Biochemist: The target is a putative Actinomycetes enzyme related to lactoylglutathione lyase: MGVRGVAKVLIGVSDQQRAKEFWVDTLGFTVTTDAPYDDAGTRWLEVTSPDGETILILSPDPQGQHRRESGDERPNTNVFFYADDIERTHAELPAKGVEFPTPPSRQPWGWWATFVDSEGNRFALQER

The starting binder is a nanobody, numbered sequentially rather than by an antibody scheme: EVQLVESGGGLVQAGGSLRLSCVASGIIGGLNFMAWYRQPPGNERDWVATIFLGRIYYADSVKGRFTVSRDNAKNTLYLQMNSLEPEDTATYYCWDLFRGIWGQGTLVTVSS

Computed backbone of the complex, before any changes:
């Protein structure tokens, strides 16, 4: 057995506390690490999905800007999450403030939706 | 500001061809999650074709007659429509299925 699964994915955020609240409090992820990282108040912040297989590192923008403006156009993250029931997920999460630019729809490969985190990062959501 | 603008529609006789364009301004990261839909007069939007990364899917009703392509350098998605039939008459829309953005549409009328 050579290469295994994806261990960690880095997600750029400007406000680590707000991002923590989104992933943990709104989406039900679990904190695996939240520790001081540098003298400027940056934290090493990791959260994991409910299945515990992949860790998201919620990291400050490495481009030398420590803050991003909400709504700025950016590339898609190209990170795809699974949902057990995408239509039920879409019935629940908008009431908690989660935006779905593409609501659930039937596509040739299955159910598909997209959502946005507190930073404006776009993610895909699909069923297994 | 991201916008999708379709063009290339018009009146064509049955059996003819048209090429539609969808120019995506302000998009970063290429045209990897794009679709064509059409809305016949008085009907709902129907799926026509999708590009999903490196794969292209077609509705059965257009397979073999329509071809999707893209030019990422020009941020442009194309729909080449051959062997047009009166049933292809519709307003054609492009859709960014990751961003959830639709264009305003371009009308294709196929006369018998």
């Amino acid at each position: 057995m050579g290469v295994r699964g994806v261990a960690k994915v880095l997600i750029g955020v400007s406000d680590q506390q707000r991002a923590k609240e989104f992933w943990v409090d709104t989406l039900g992820f679990t904190v695996t690490t939240d520790a001081p990282y540098d003298d400027a108040g940056t934290r090493w912040l990791e959260v994991t999905s409910p299945d515990g297989e992949t860790i998201l590192i919620l990291s400050p923008d490495p481009q030398g800007q420590h803050r991003r403006e909400s709504g700025d156009e950016r590339p898609n993250t190209n990170v795809f999450f699974y949902a057990d029931d995408i239509e039920r997920t879409h019935a629940e999460l908008p009431a908690k403030g989660v935006e779905f630019p593409t609501p659930p729809s039937r596509q040739p490969w299955g159910w598909w939706a997209t959502f946005v985190d507190s930073e404006g990062n776009r993610f895909a959501l699909q069923e297994r | 500001e991201v916008q999708l603008v379709e063009s290339g529609g018009g009146l064509v006789q049955a059996g003819g061809s048209l090429r539609l364009s969808c120019v995506a301004s302000g998009i970063i990261g290429g045209l990897n999650f794009m679709a064509w839909y059409r809305q016949p007069p008085g009907n709902e939007r129907d799926w026509v074709a999708t590009i999903f990364l490196g794969r292209i899917y077609y509705a059965d009703s257009v397979k073999g007659r329509f071809t999707v392509s893209r030019d990422n350098a020009k941020n442009t998605l194309y729909l080449q429509m051959n062997s047009l039939e009166p049933e292809d008459t519709a307003t054609y829309y492009c859709w960014d299925l990751f961003r959830g953005i639709w264009g305003q549409g371009t009308l294709v009328t196929v006369s018998s």

How does it sit?

Structural biologist: These structures and binding effects are computed, not measured, and may be mistaken. CDR3 lies against the target's strands, with Phe98 among target Trp112, Thr114 and Arg122, and Arg99 forming a salt bridge to target Glu73. CDR1 and CDR2 aromatics cover target Phe80, Trp109 and Trp112. This design is our first template, and any mutant that improves on the template takes its place.

Biochemist: Ile28 in CDR1 touches target Glu73, and Phe52 in CDR2 rests on target Phe80, Trp109 and Trp112. Is complex formation favoured or disfavoured by I28Y/F52W?

Structural biologist: Strongly disfavoured, in the prediction. No reliable pose emerges. Both replacements add bulk, and tryptophan may crowd the target's aromatics.

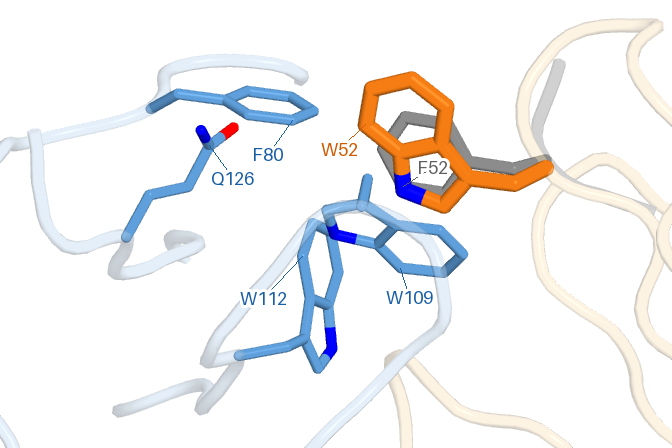
F52W beside target Phe80, Trp109 and Trp112, with the old side chain gray, the new one orange and target residues blue. In every panel, a dashed line is a polar contact in that particular model; only those that persist from model to model count as bonds in the text.

Biochemist: Leu53 in CDR2 has no stable contact, while Phe98 also touches target Asn76, Phe123 and Ala124. Does L53V/F98Y favour binding or disfavour it?

Structural biologist: Favours it, as modelled, and this becomes the template. Tyr98 keeps the packing and adds hydrogen bonds to the backbone of target Asn78 and Arg122, while binder Leu97 reaches target Gln107. Val53 makes no lasting contact, so the new hydroxyl is the likelier cause.

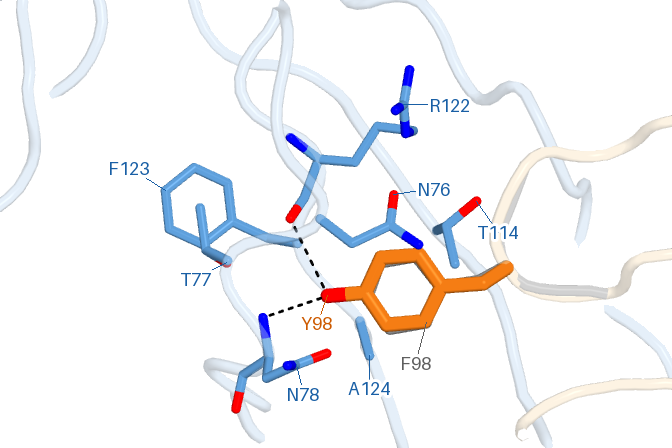
F98Y with target Asn76, Asn78, Thr114 and Arg122.

Biochemist: Leu97 packs against target Gln107, Trp109 and Trp112, next door to Tyr98's pocket. Up, down or flat: how does L97E/Y98G affect binding?

Structural biologist: Predicted far down, with no dependable placement. Putting a charge against tryptophans while emptying the pocket probably removes the interface's core.

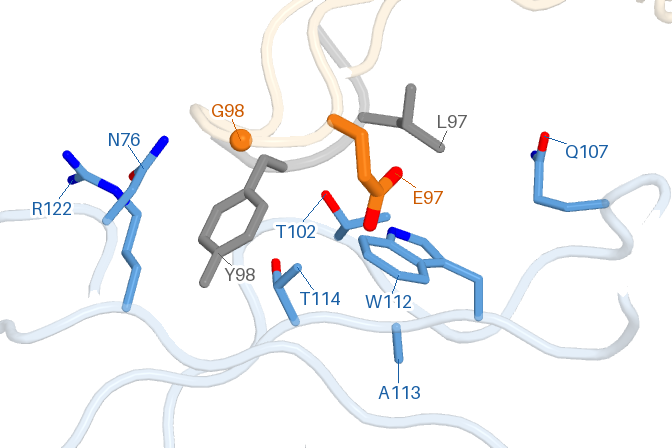
L97E/Y98G laid onto the template's pose, near target Gln107, Trp112 and Arg122.

Biochemist: In this template, neither Gly26 nor Ile28 in CDR1 holds a consistent contact. If the binder carried G26H/I28N, would binding get stronger?

Structural biologist: Yes, it is expected to, and both replacements carry forward. Asn28 hydrogen-bonds through its backbone to target Glu73 and touches Pro75, while His26 grazes Glu73. A small polar residue plausibly suits this charged loop.

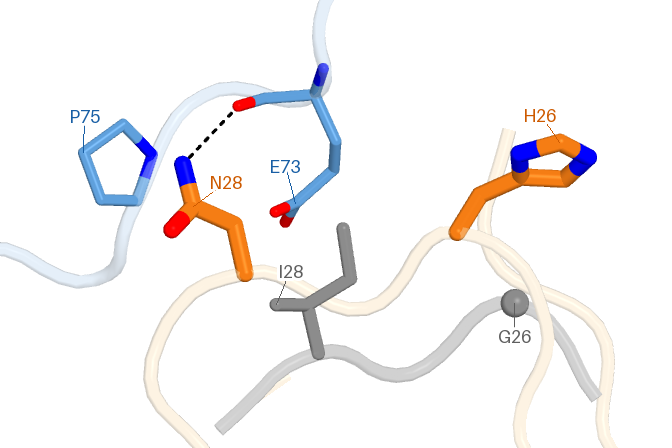
G26H/I28N with target Glu73 and Pro75.

Biochemist: Asp96 in CDR3 only brushes target Thr102, and Tyr98 now also hydrogen-bonds to target Thr77. Would D96I/Y98R strengthen the grip?

Structural biologist: No, the predicted grip is much weaker, and the pose is uncertain. Arginine would bring positive charge close to target Arg122, and losing Asp96 might disturb the loop's shape.

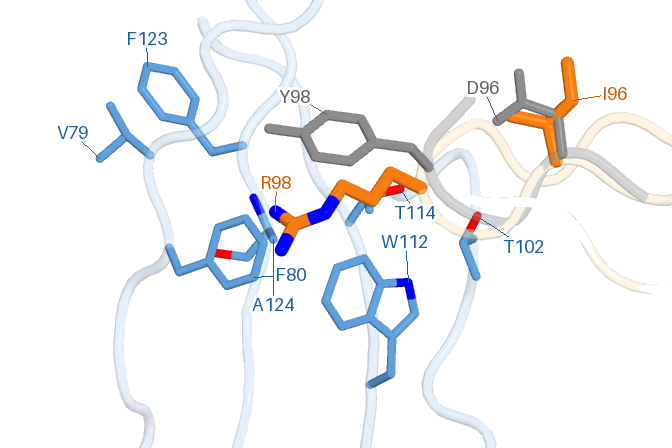
D96I/Y98R laid onto the template's pose, near target Thr102, Trp112 and Phe123.

Biochemist: Leu97 lies against the target tryptophans, and both it and Gly100 make backbone hydrogen bonds to target Thr102. Is complex formation favoured by L97F/G100L?

Structural biologist: It is heavily disfavoured in the model, which finds no convincing arrangement. Glycine may allow a close approach to Thr102 that leucine blocks, though Phe97 could contribute.

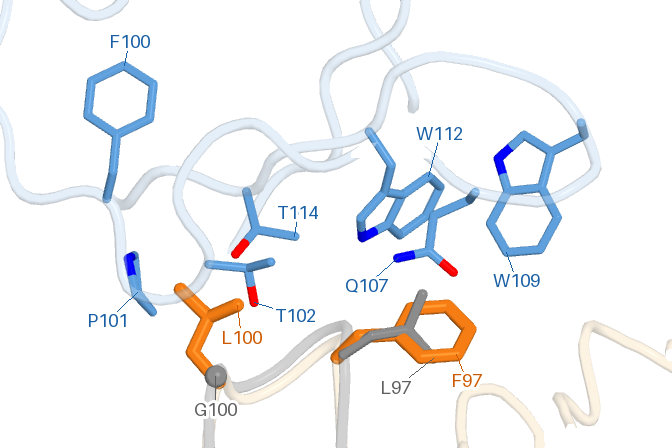
L97F/G100L laid onto the template's pose, near target Thr102, Trp109 and Trp112.

Biochemist: Tyr98 bonds to target Thr77, Asn78 and Arg122, and Gly100 to Thr102. Does Y98F/G100S favour binding or disfavour it?

Structural biologist: Disfavours it sharply, by prediction, leaving no trustworthy pose. The starting design docks with Phe98, so I suspect even serine is too much at position 100, on top of the lost hydroxyl.

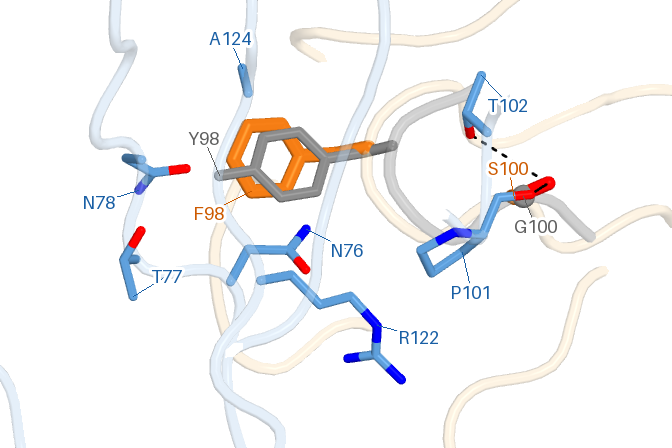
Y98F/G100S with target Thr77, Asn78, Thr102 and Arg122.

Biochemist: Tyr57 in CDR2 leans on target Pro108 and Trp109, and Leu97 on Gln107, Trp109 and Trp112. Up, down or flat for Y57Q/L97Y?

Structural biologist: Up, as computed, giving a new template. Tyr97 keeps the backbone bonds and both target tryptophans, while Gln57 makes no regular contact. Binder Tyr37 and Trp95 gain target Gln107, and Tyr98 gains Phe80. Binder Phe33 and Phe52 lose their tryptophan contacts. The interface seems to resettle around CDR3, though neither replacement can take sole credit.

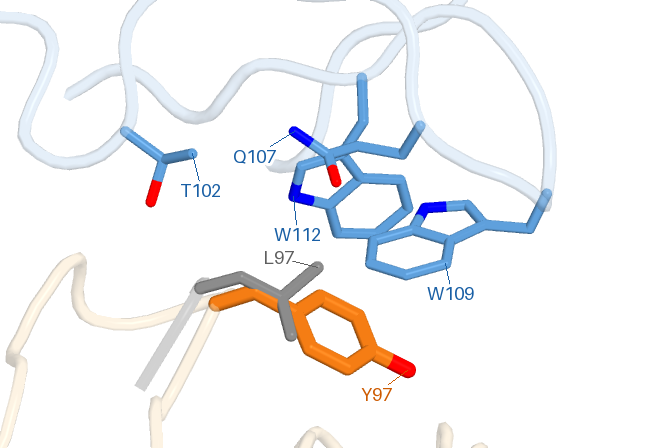
L97Y with target Thr102, Gln107, Trp109 and Trp112.

Biochemist: Ile27 skims target Glu73, while Asn28 now hydrogen-bonds to its side chain and backbone and touches Pro75. Would binding get stronger with I27K/N28V?

Structural biologist: No, it is predicted to weaken. Val28 touches Glu73 without those bonds, and Lys27 finds no steady partner despite the nearby acid. The missing hydrogen bonds probably matter.

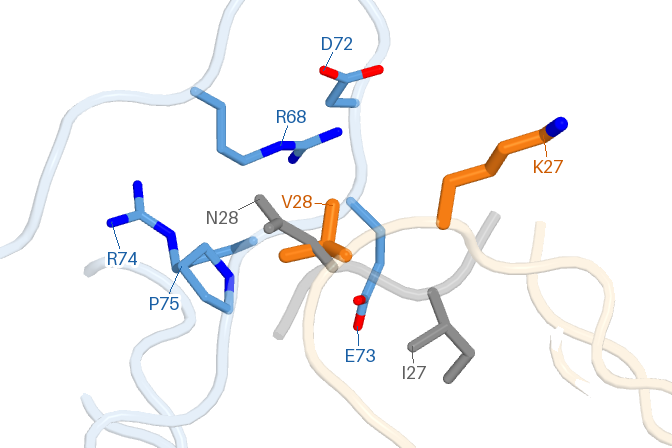
I27K/N28V with target Arg68, Glu73 and Pro75.

Biochemist: Tyr97's backbone bonds to target Thr102 and Trp112, and Gly100's to Thr102. Would Y97P/G100F strengthen the grip?

Structural biologist: No, the modelled grip falls steeply, without a credible pose. Proline has no backbone NH to donate, and phenylalanine probably cannot fit where glycine sits.

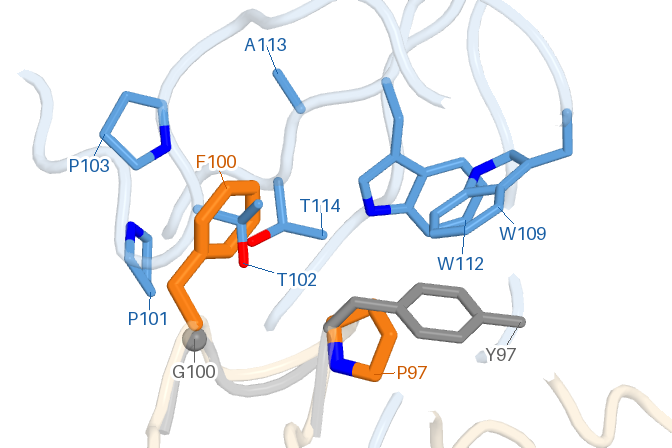
Y97P/G100F laid onto the template's pose, near target Thr102, Trp109 and Trp112.

Biochemist: Phe52 now touches only target Phe80, and Tyr97 covers Trp109 and Trp112. Is complex formation favoured or disfavoured by F52V/Y97S?

Structural biologist: Greatly disfavoured, the prediction says, and the binder has no clear position. Shrinking both rings likely leaves the target's aromatic patch uncovered.

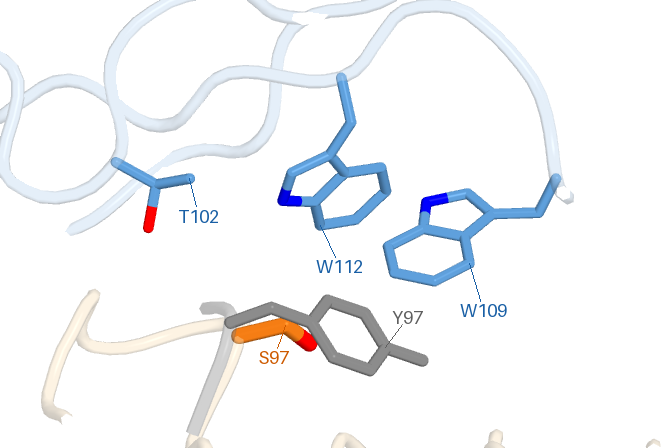
Y97S laid onto the template's pose, near target Thr102, Trp109 and Trp112.

Biochemist: Ile27 hardly meets target Glu73, and Gly100 bonds to Thr102. Does I27G/G100L favour binding?

Structural biologist: It strongly disfavours predicted binding, with no settled pose. Ile27 contributes little contact, which again points to position 100, although glycine could also loosen CDR1.

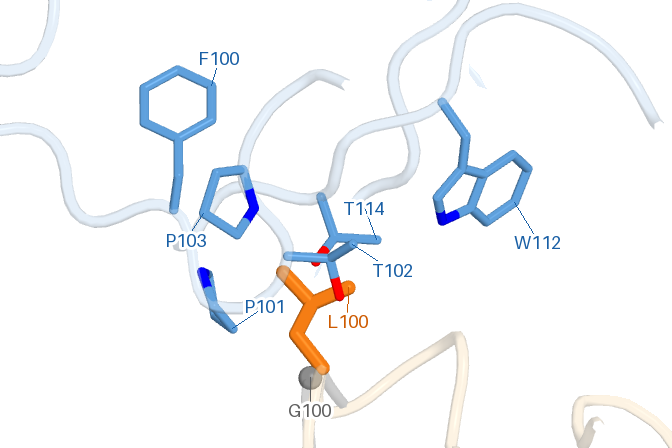
G100L laid onto the template's pose, near target Pro101, Thr102 and Trp112.

Biochemist: Phe33 in CDR1 and Phe52 both rest on target Phe80. Up, down or flat for F33Y/F52L?

Structural biologist: Far down, in the model. Tyr33 keeps Phe80 and adds target Trp112, while Leu52 moves from Phe80 to Trp109. Losing one ring on Phe80 may hurt, but these contacts hardly explain so large a drop.

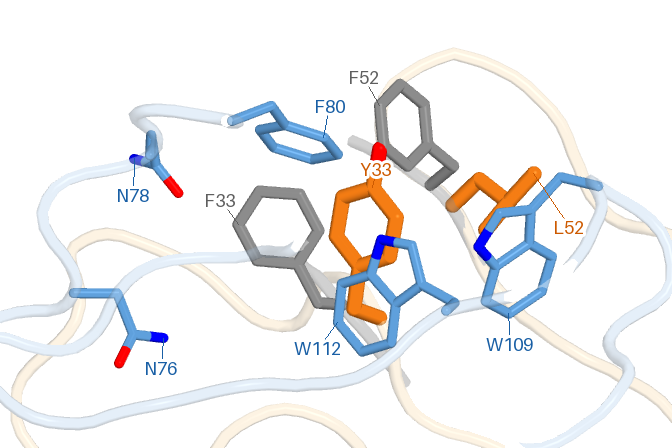
F33Y/F52L with target Phe80, Trp109 and Trp112.

Biochemist: Asn28 holds target Glu73, and Tyr98 fills its pocket between target Asn78 and Arg122. If the binder carried N28R/Y98M, would binding get stronger?

Structural biologist: No, it is expected to be much weaker. Met98 keeps the backbone bond to target Thr114 and some packing, but none of the hydroxyl's bonds. Arg28 loses Glu73 and lies near target Arg67, where repulsion is likely. Binder Trp95 also loses target Thr102 and Gln107.

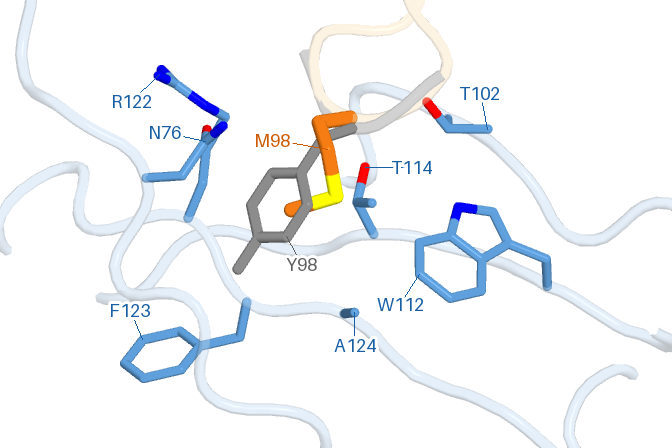
Y98M with target Asn76, Trp112, Thr114 and Arg122.

Biochemist: Ile27 has its faint contact with target Glu73, and Phe52 sits on Phe80. Would I27P/F52Y strengthen the grip?

Structural biologist: No, it weakens the computed grip greatly. Pro27 has no stable contact, and Tyr52 trades Phe80 for target Trp109. A few contacts appear, including binder Tyr97 bonding to target Gln107, but binder Tyr37, Trp47 and Trp95 each lose one. The binder may be shifting into a poorer fit.

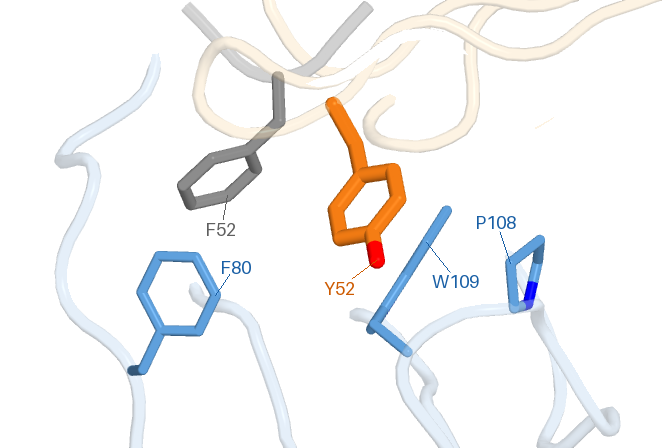
F52Y with target Phe80, Pro108 and Trp109.

Biochemist: His26 grazes target Glu73, while Asn28 bonds to it and touches Pro75. Is complex formation favoured or disfavoured by H26Y/N28Y?

Structural biologist: Disfavoured, as predicted. Tyr26 packs against Glu73 and Tyr28 against Pro75, but the hydrogen bonds are gone. Ring packing seems a poor substitute for them here.

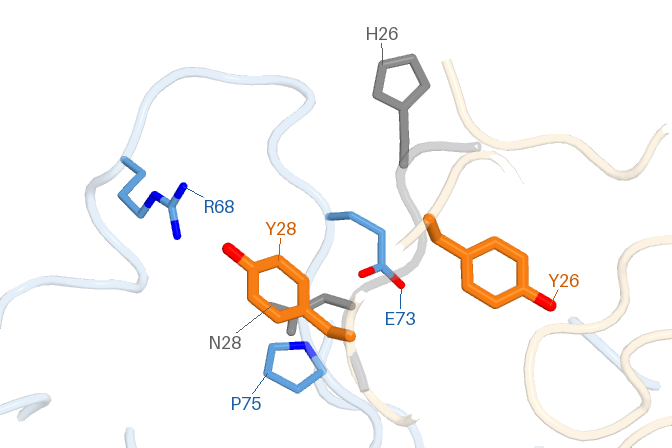
H26Y/N28Y with target Arg68, Glu73 and Pro75.

Biochemist: Ile27 lies at the edge of target Glu73, and Phe33 against Phe80. Does I27S/F33D favour binding or disfavour it?

Structural biologist: Disfavours it severely in the prediction, and no firm pose remains. Aspartate would replace ring packing with a charge against a hydrophobic surface, which is probably costly.

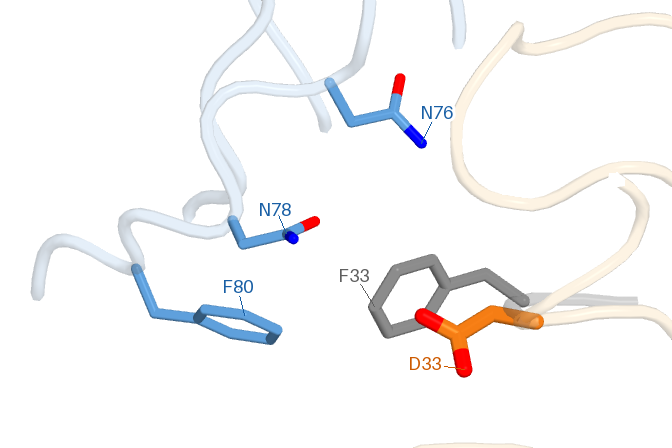
F33D laid onto the template's pose, near target Asn76, Asn78 and Phe80.

Biochemist: Trp95 in CDR3 packs against target Thr102 and Gln107, and Tyr98 occupies its pocket by Arg122. Up, down or flat for W95Q/Y98L?

Structural biologist: Predicted far down. Gln95 scarcely reaches Gln107, and Leu98 keeps only the backbone bond to target Thr114. Binder Thr50 and Phe52 gain contacts around target Gln107 to Trp109, but Val2, Asn28 and Tyr37 each lose one. The smaller side chains apparently cannot fill the space the rings leave.

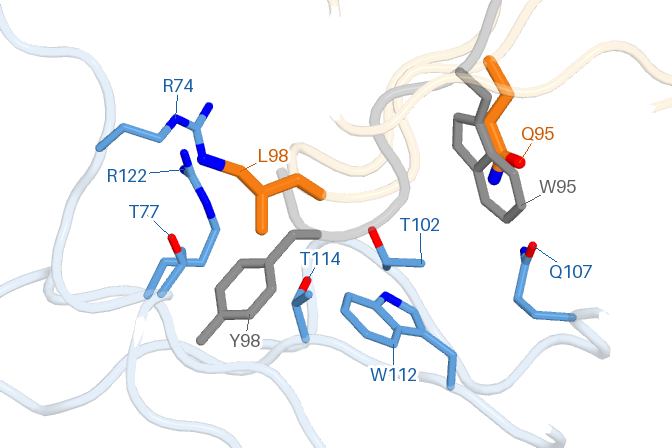
W95Q/Y98L with target Thr102, Gln107, Trp112 and Thr114.

Biochemist: Which design comes out best overall?

Structural biologist: The template carrying G26H/I28N/L53V/Y57Q/L97Y/F98Y, which has a confidently modelled interface and is predicted to bind far better than the start: EVQLVESGGGLVQAGGSLRLSCVASHINGGLNFMAWYRQPPGNERDWVATIFVGRIQYADSVKGRFTVSRDNAKNTLYLQMNSLEPEDTATYYCWDYYRGIWGQGTLVTVSS

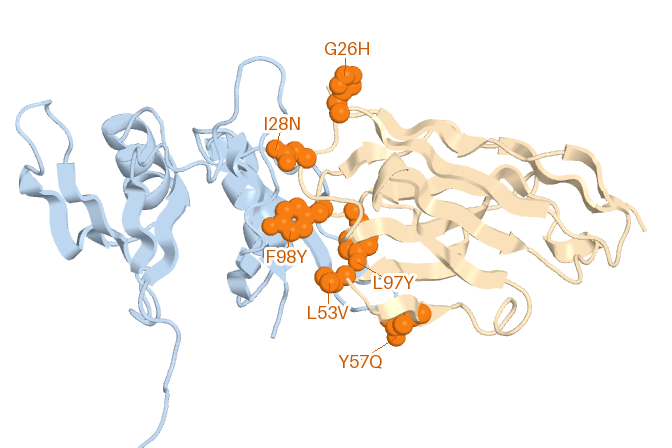
The whole final complex, with the target pale blue, the binder pale orange and side chains that differ from the start as orange spheres.

Biochemist: So what does this target want from a binder?

Structural biologist: The predictions favour an interface built on CDR3. Tyrosine at 98 fills the pocket by target Trp112, Thr114 and Arg122 and hydrogen-bonds to its polar lining. Position 97 suits tyrosine or leucine against the target tryptophans, with its backbone free to bond. Glycine at 100 and tryptophan at 95 meet target Thr102, and Arg99 pairs with Glu73. Outside CDR3, the predictions favour phenylalanines at 33 and 52 against target Phe80, and asparagine at 28 for the Glu73 loop.

They argue against any side chain at 100, a non-aromatic residue at 98, charge against the aromatic patch, and trading Asn28's hydrogen bonds for bulk. Every mutant carries two replacements, so each of these single-position preferences is an inference.